Designing a minibinder against Sb8

The target, Sb8: MPFPTLEQLKQQCRLDEDTTVEDDLLKTYAQAAIKRAENYLNRRLYEEAVPATDPDGLVVSDDVTLAIMLTVGYWYENREAQSIPMGFKALLEPYRYIPL

The starting binder, 72 residues long: MSPEENAAFVKILKENYKKFKESGNFRKFIRAMMEFDEAAAKLAKSKKGKKASAAELLRILREVFEAAASSS

Folding the sequences together gives this model.
């Protein structure tokens, strides 16, 4: 399952698809949200399959996608506060890898 | 929260995400979650080192979504 696209993020934020003024901002937020998700999970995220060289990886699912979109939407609505939503943690919590 | 309590939280969150997405109101969904985080933080402060119960958090979550659904 692919990560959220720029077009999906623009649609979620009700941005005109013809405008590109905030494209770099949204891309930056998406990349940061993906990185935060990987750090919280302690797992790398993959769109299609976990490679044999990284058996602890996680294929992107609906829960992961929603956590990313929630966080990007959160930061877009409140650019002064870069906190992590509780919904992000709740969505990802079942997928966390906790080493012994 | 316990795994069962976290699942209940996620269920409410996902049900409302779907409702607001389908009505074109993703911004209302985001604002409701922001209101939830603010209310949860205030509740945690009032507990003076005790954790907010899952029942309290679930109640606040339902309330913010109900308020968002009734706003135009």
């Amino acid at each position: 399952m692919p990560f959220p696209t720029l077009e999906q993020l623009k649609q979620q934020c009700r941005l005109d698809e013809d405008t590109t003024v905030e494209d770099d901002l949204l891309k930056t937020y998406a990349q940061a949200a993906i990185k935060r998700a990987e750090n919280y999970l302690n797992r790398r995220l993959y769109e299609e399959a976990v490679p044999a060289t990284d058996p602890d990886g996680l294929v992107v699912s609906d829960d992961v996608t929603l956590a990313i979109m929630l966080t990007v939407g959160y930061w877009y609505e409140n650019r002064e506060a870069q906190s992590i939503p509780m919904g992000f943690k709740a969505l990802l919590e079942p997928y966390r890898y906790i080493p012994l | 929260m316990s795994p069962e309590e976290n699942a209940a939280f996620v269920k409410i969150l996902k049900e409302n995400y779907k409702k607001f997405k389908e009505s074109g109101n993703f911004r209302k969904f985001i604002r409701a979650m922001m209101e939830f985080d603010e209310a949860a933080a205030k509740l945690a402060k009032s507990k003076k080192g005790k954790k907010a119960s899952a029942a309290e958090l679930l109640r606040i979550l339902r309330e913010v979504f109900e308020a968002a659904a009734s706003s135009s």

The site on Sb8 is mostly helical. It includes nonpolar Leu66, Leu70, Met86, Ala90 and Leu91, polar Gln12 and Tyr74, and charged Arg14, Asp63 and Glu77. The binder meets it with helices 1 and 2 and the loop between them.

All structures and effects on binding here are computed estimates, presumably reasonable but not measured. Each design is compared with its parent, the best design so far, and its substitutions carry forward only where stated. Residues belong to the binder unless marked as the target's.

1. What follows from N6D, V10I and F36M, where Asn6 hydrogen-bonds to the target's Ala90 backbone, Val10 touches its Ala90 and Leu91, and Phe36 its Met86? Predicted affinity falls. Ile10 and Met36 keep those partners, but Asp6 loses the bond, plausibly because aspartate cannot donate a hydrogen to a backbone carbonyl.

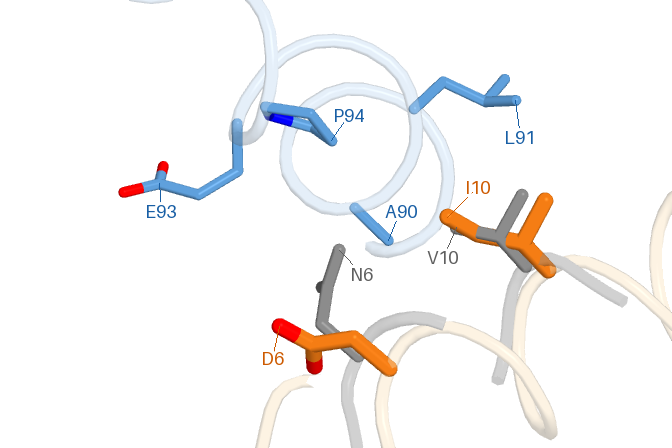
V10I and N6D near target Ala90 and Leu91, with old side chains gray, new ones orange and target residues blue. Throughout, dashed lines are the polar contacts of just the one model drawn; a bond that most other predictions lack is treated as absent in the text.

2. Gly24 and Asn25 hydrogen-bond to target Arg14, Arg27 pairs with target Glu77, and Phe29 grazes target Leu70. How do G24D, N25E, R27N and F29R fare? Predicted affinity is far lower, and the binder cannot be reliably placed. Losing a salt bridge and a flexible loop glycine may both contribute.

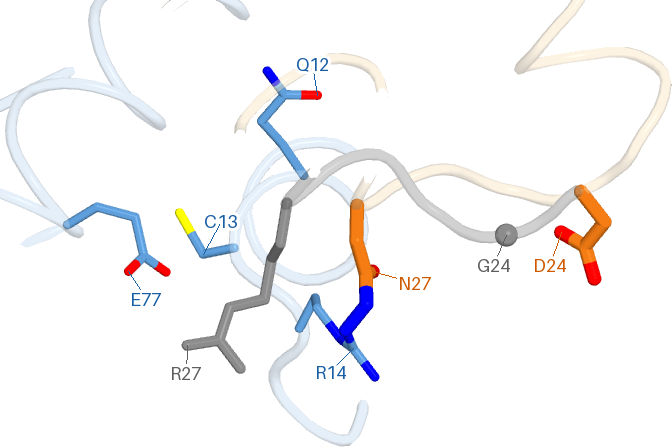
R27N and G24D near target Arg14 and Glu77.

3. What about L13I, N25S and S71L, given that Leu13 touches target Leu66, Gly87 and Leu91, Asn25 bonds to target Arg14, and Ser71 has no steady partner? Predicted affinity is about unchanged. Ile13 makes only faint contact and Ser25 loses the bond, suggesting that neither original side chain is essential.

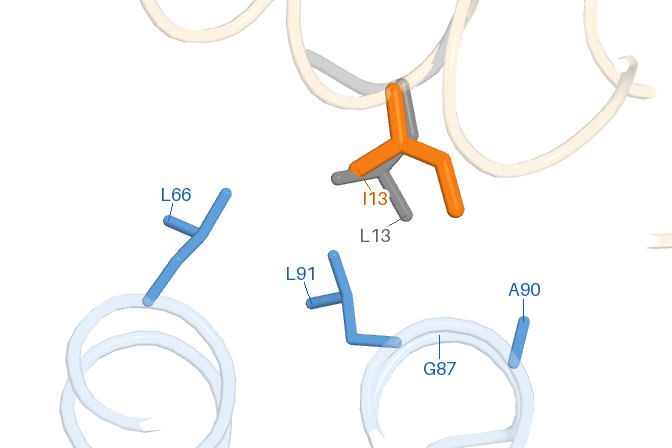
L13I near target Leu66, Gly87 and Leu91.

4. Val10 rests on target Ala90 and Leu91, Lys21 lacks a lasting contact, and Arg27 meets target Arg14 and Glu77. What do V10D, K21R and R27M do? Predicted affinity falls sharply, leaving no trustworthy pose. Likely costs are a charge against nonpolar surface and the removal of Arg27's salt bridge.

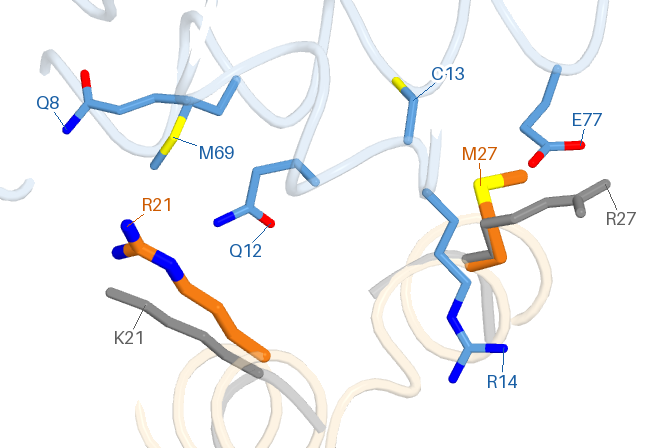
R27M and K21R, overlaid on the parent's pose, near target Gln12, Arg14 and Glu77.

5. How does the binder respond to Y17W, R27E and F36L, where Tyr17 touches target Leu66, Arg27 pairs with target Glu77, and Phe36 touches target Met86? Its predicted affinity is lower. Trp17 and Leu36 retain their partners, while Glu27 only skims target Arg14 and Glu77. Replacing attraction to that glutamate with repulsion is a probable cause.

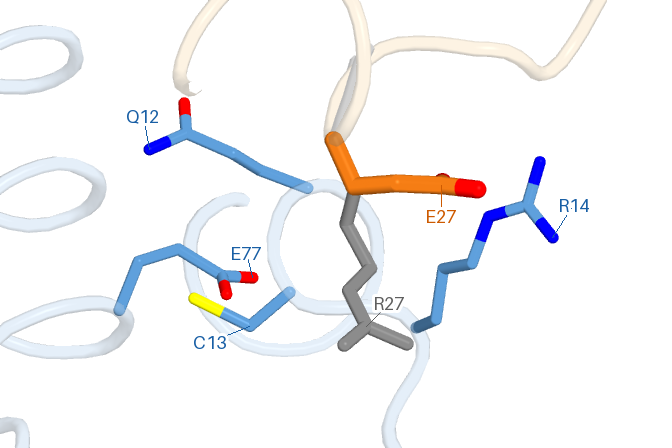
R27E near target Arg14 and Glu77.

6. Phe9 and Val10 cover target Ala90, Arg31 pairs with target Glu77, and Met34 lies against target Tyr74 and Glu77. What comes of F9M, V10I, R31N and M34E? Predicted affinity falls steeply, and the pose is uncertain. Removing a positive charge and adding a negative one probably suits this acidic spot poorly.

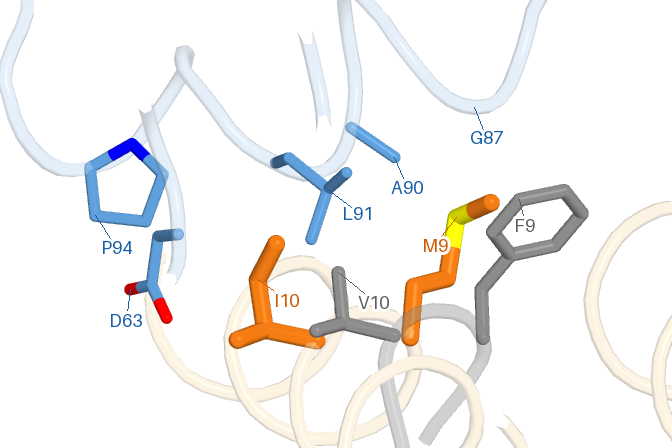
V10I and F9M near target Ala90 and Leu91.

7. What happens with L13I, K21V, S46A and A52P, when only Leu13 has steady contacts, with target Leu66, Gly87 and Leu91? Predicted affinity rises, and this design becomes the parent. Ile13 makes little contact, but Val21 now meets target Gln12, and Phe26 reaches target Cys13. That added packing may help, though no single substitution can be credited.

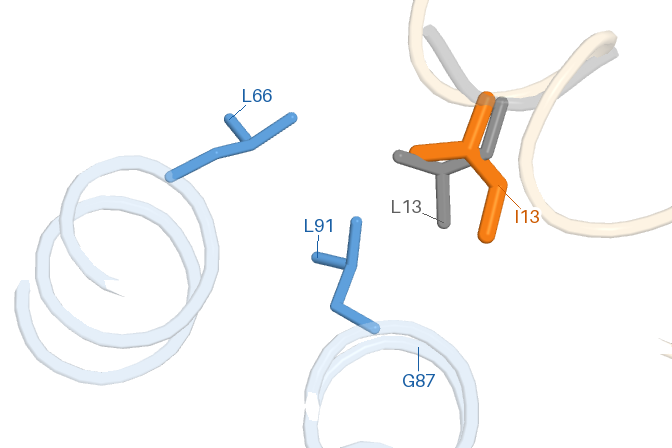
L13I beside target Leu66, Gly87 and Leu91.

8. Asn6 bonds to target Ala90, Ile13 brushes target Leu66, Phe26 touches target Gln12 and Cys13, and Arg31 pairs with target Glu77. Where do N6S, I13L, F26Y and R31K lead? Predicted affinity is much lower. Leu13 reaches target Leu91 and Tyr26 bonds to the target's Met69 backbone, but these gains apparently cannot offset the hydrogen bond and salt bridge lost at positions 6 and 31.

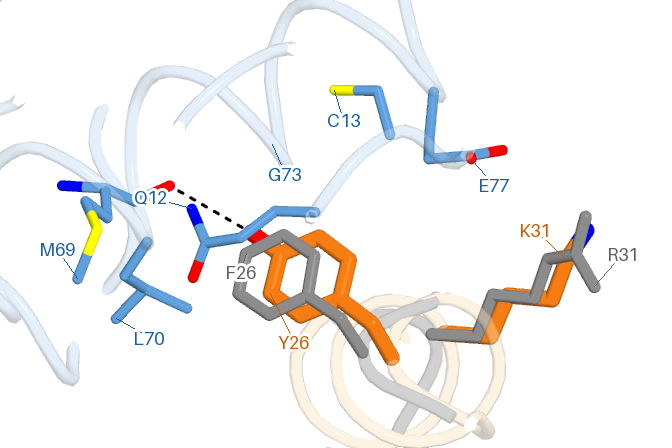
F26Y and R31K near target Gln12, Met69 and Glu77.

9. Arg27 pairs with target Glu77, Phe36 touches target Met86, and Asp37 hydrogen-bonds to the target's Tyr74 and Met86 backbone. What is the effect of R27F, F36Y and D37F? Predicted affinity falls a long way, with no dependable placement. Phenylalanine supplies neither the salt bridge nor the hydrogen bonds, which may explain it.

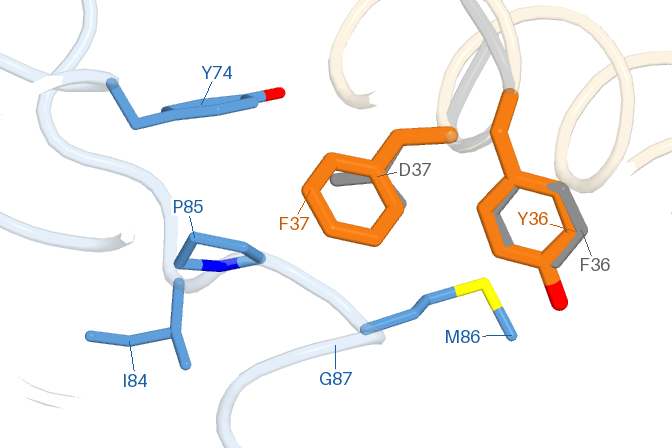
D37F and F36Y, overlaid on the parent's pose, near target Tyr74 and Met86.

10. How do V10I, I13T and F29M fare, where Val10 touches target Ala90 and Leu91, Ile13 grazes target Leu66, and Phe29 grazes target Leu70? Predicted affinity is far lower. Ile10 reaches target Asp63 and Pro94, Thr13 target Leu91, and Met29 target Leu70. However, Asn6's hydrogen bond and Arg31's salt bridge disappear, so the repacking may disturb more valuable contacts.

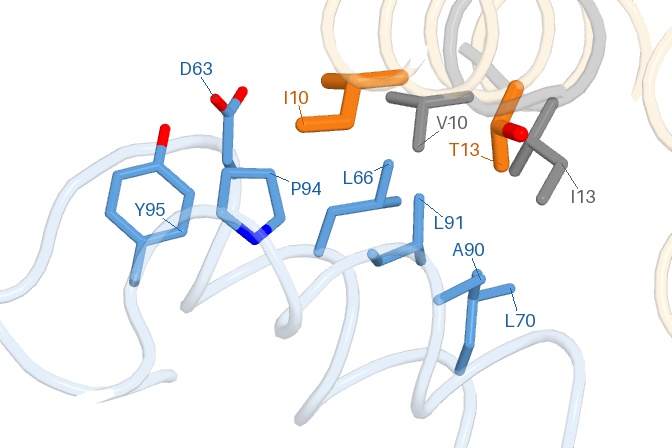
V10I and I13T near target Asp63, Leu91 and Pro94.

11. Lys28 and Glu38 in helix 2 and Ser71 in helix 3 have no steady target partners. Do K28L, E38R and S71L matter? Predicted affinity is higher, making this the new parent. The new side chains also lack partners, while Lys14 regains target Leu91 and Phe26 leaves target Cys13. These contacts do not clearly explain the gain.

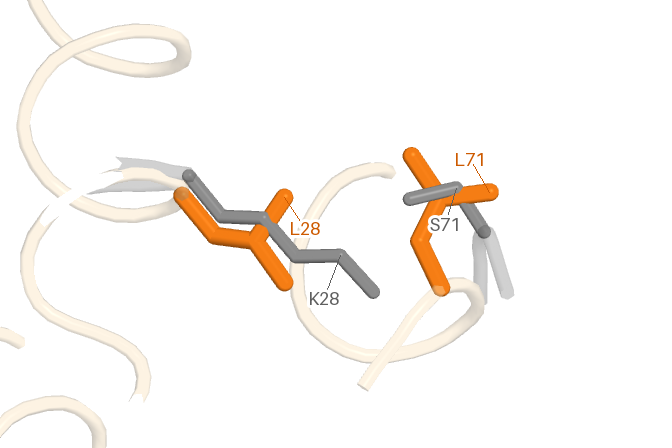
K28L and S71L, with no target residue close enough to draw.

12. What about E4K, E35N and S70A, one in each helix, all at positions without lasting target contact? Predicted affinity holds roughly level. The replacements do not engage the target either, which probably explains the tolerance.

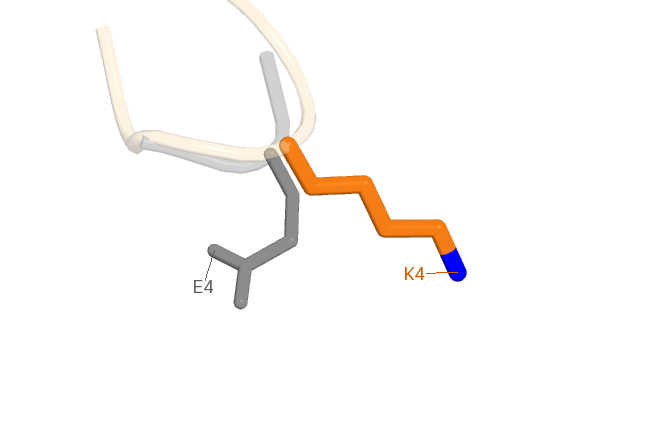
E4K, with no target residue close enough to draw.

13. Arg27 pairs with target Glu77, Phe36 touches target Met86, and Asp37 bonds to target Tyr74 and Met86. What do R27H, F36H and D37R bring? Predicted affinity falls sharply. His36 keeps its partner, but Arg37 bonds instead to the target's Ser83 and Ile84 backbone, and neither His27 nor Arg31 pairs with target Glu77. The new bonds seem a poor exchange.

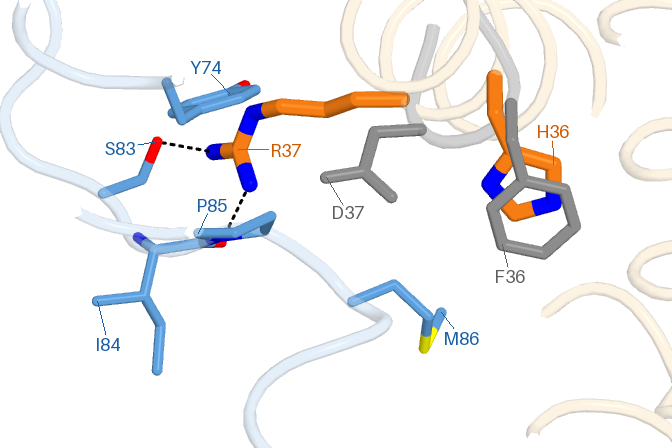
D37R and F36H near target Tyr74, Ser83, Ile84 and Met86.

14. Does added negative charge from A8E, K42E and K51E matter, where none of the old residues steadily touches the target? Predicted affinity stays about the same. The glutamates find no partners, suggesting that charge at these outlying positions counts for little.

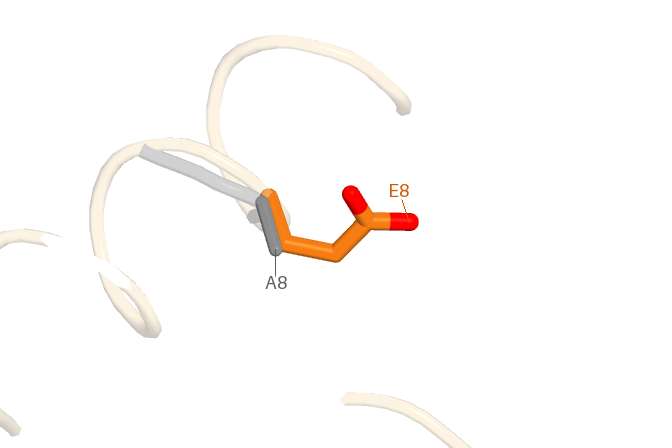
A8E, with no target residue close enough to draw.

15. Gly24's backbone bonds to target Arg14, Ile30 nestles among target Leu70, Gly73, Tyr74 and Glu77, and Asp37 bonds to target Tyr74 and Met86. What follows G24A, I30A and D37S? Predicted affinity is much lower, and no convincing pose emerges. Ala30 and Ser37 may be too short to maintain the packing and bonds.

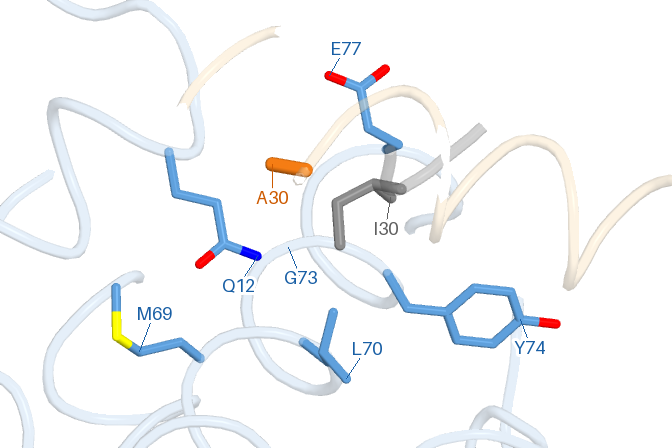
I30A near target Leu70, Gly73, Tyr74 and Glu77.

16. How do Y17E, F29L and D37N fare, where Tyr17 touches target Leu66, Phe29 skims target Leu66 and Leu70, and Asp37 bonds to target Tyr74 and Met86? Predicted affinity falls steeply, and the binder shifts. Leu29 meets target Leu66, Glu17 lies near target Asp63, and Asn37 keeps the backbone bond but loses the one to target Tyr74. Repulsion between the acids and that lost bond are plausible causes.

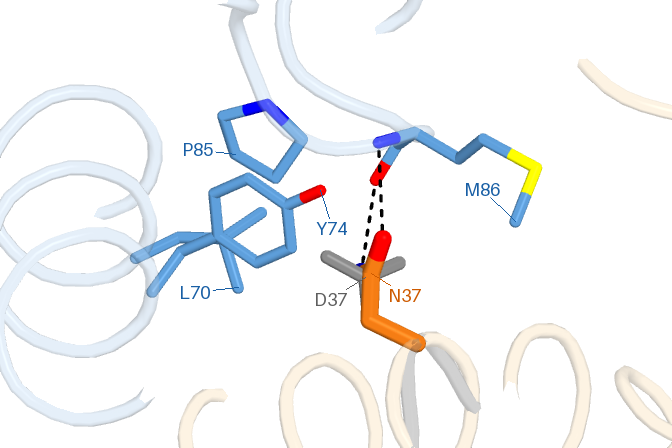
D37N near target Tyr74, Pro85 and Met86, with the parent overlaid on the new pose.

17. Asn6 and Val10 meet target Ala90, Tyr17 target Leu66, and Met34 target Tyr74 and Glu77. What results from N6M, V10M, Y17V and M34L? Predicted affinity is far lower. In a shifted pose, Met10 reaches target Glu93 and Pro94, and Leu34 target Leu70 and Gly73. Positions 6 and 24 lose their hydrogen bonds, suggesting that nonpolar contact alone cannot preserve the fit.

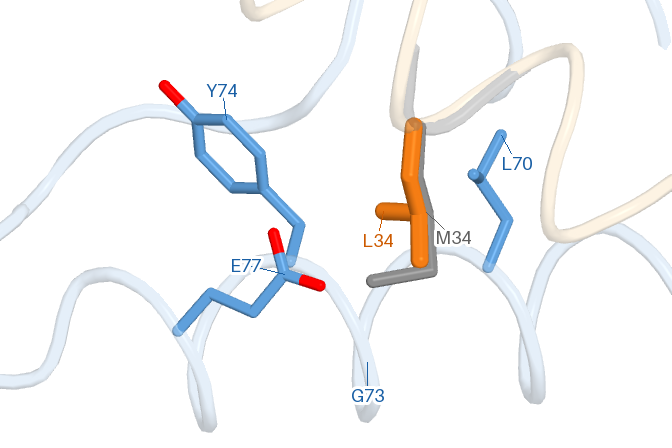
M34L near target Leu70, Gly73 and Tyr74, with the parent overlaid on the new pose.

18. Asn6 bonds to target Ala90, Lys14 pairs with target Asp63, Met33 touches target Leu70, and Asp37 bonds to target Tyr74 and Met86. What do N6D, K14Q, M33I and D37A do? Predicted affinity falls greatly, and the binder's position is unresolved, perhaps because both contacting helices lose polar anchors at once.

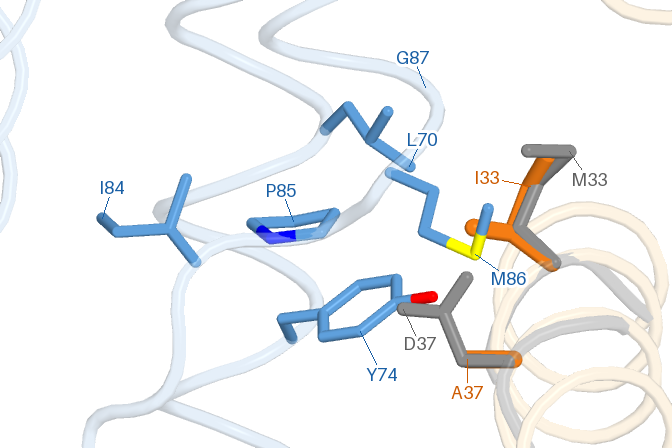
D37A and M33I, overlaid on the parent's pose, near target Leu70, Tyr74 and Met86.

The best design overall is design 11, which carries L13I, K21V, K28L, E38R, S46A, A52P and S71L. It has a confidently modelled interface and higher predicted affinity than the start.

Its sequence: MSPEENAAFVKIIKENYKKFVESGNFRLFIRAMMEFDRAAAKLAKAKKGKKPSAAELLRILREVFEAAASLS

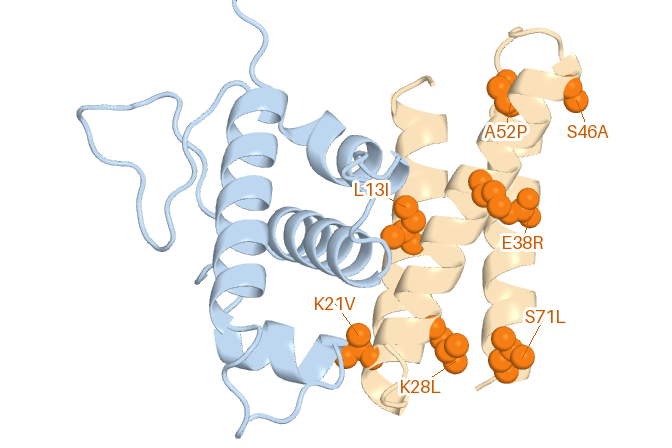
The final complex, with the target pale blue, the binder pale orange and side chains that differ from the start as orange spheres.

The predictions favor a nonpolar binder face held in place by polar anchors, although the grouped substitutions leave each position's role an inference. On helix 1, Phe9, Val10 and Tyr17 cover target Ala90, Leu91 and Leu66. On helix 2, Phe26 meets target Gln12, while hydrophobic Ile30, Met33, Met34 and Phe36 cover target Leu70, Tyr74 and Met86.

The favored anchors are a hydrogen-bond donor, Asn6, for the target's Ala90 backbone; positive Lys14 for its Asp63; the Gly24 backbone for its Arg14; arginines at 27 and 31 for its Glu77; and aspartate at 37 for its Tyr74 and Met86 backbone. Predicted gains come with all of these intact and with changes mostly at or beyond the edge of the interface. The predictions disfavor replacing Asn6, Arg27, Arg31 or Asp37, shrinking Ile30, or placing acids against the target's nonpolar patches or beside its Asp63 and Glu77.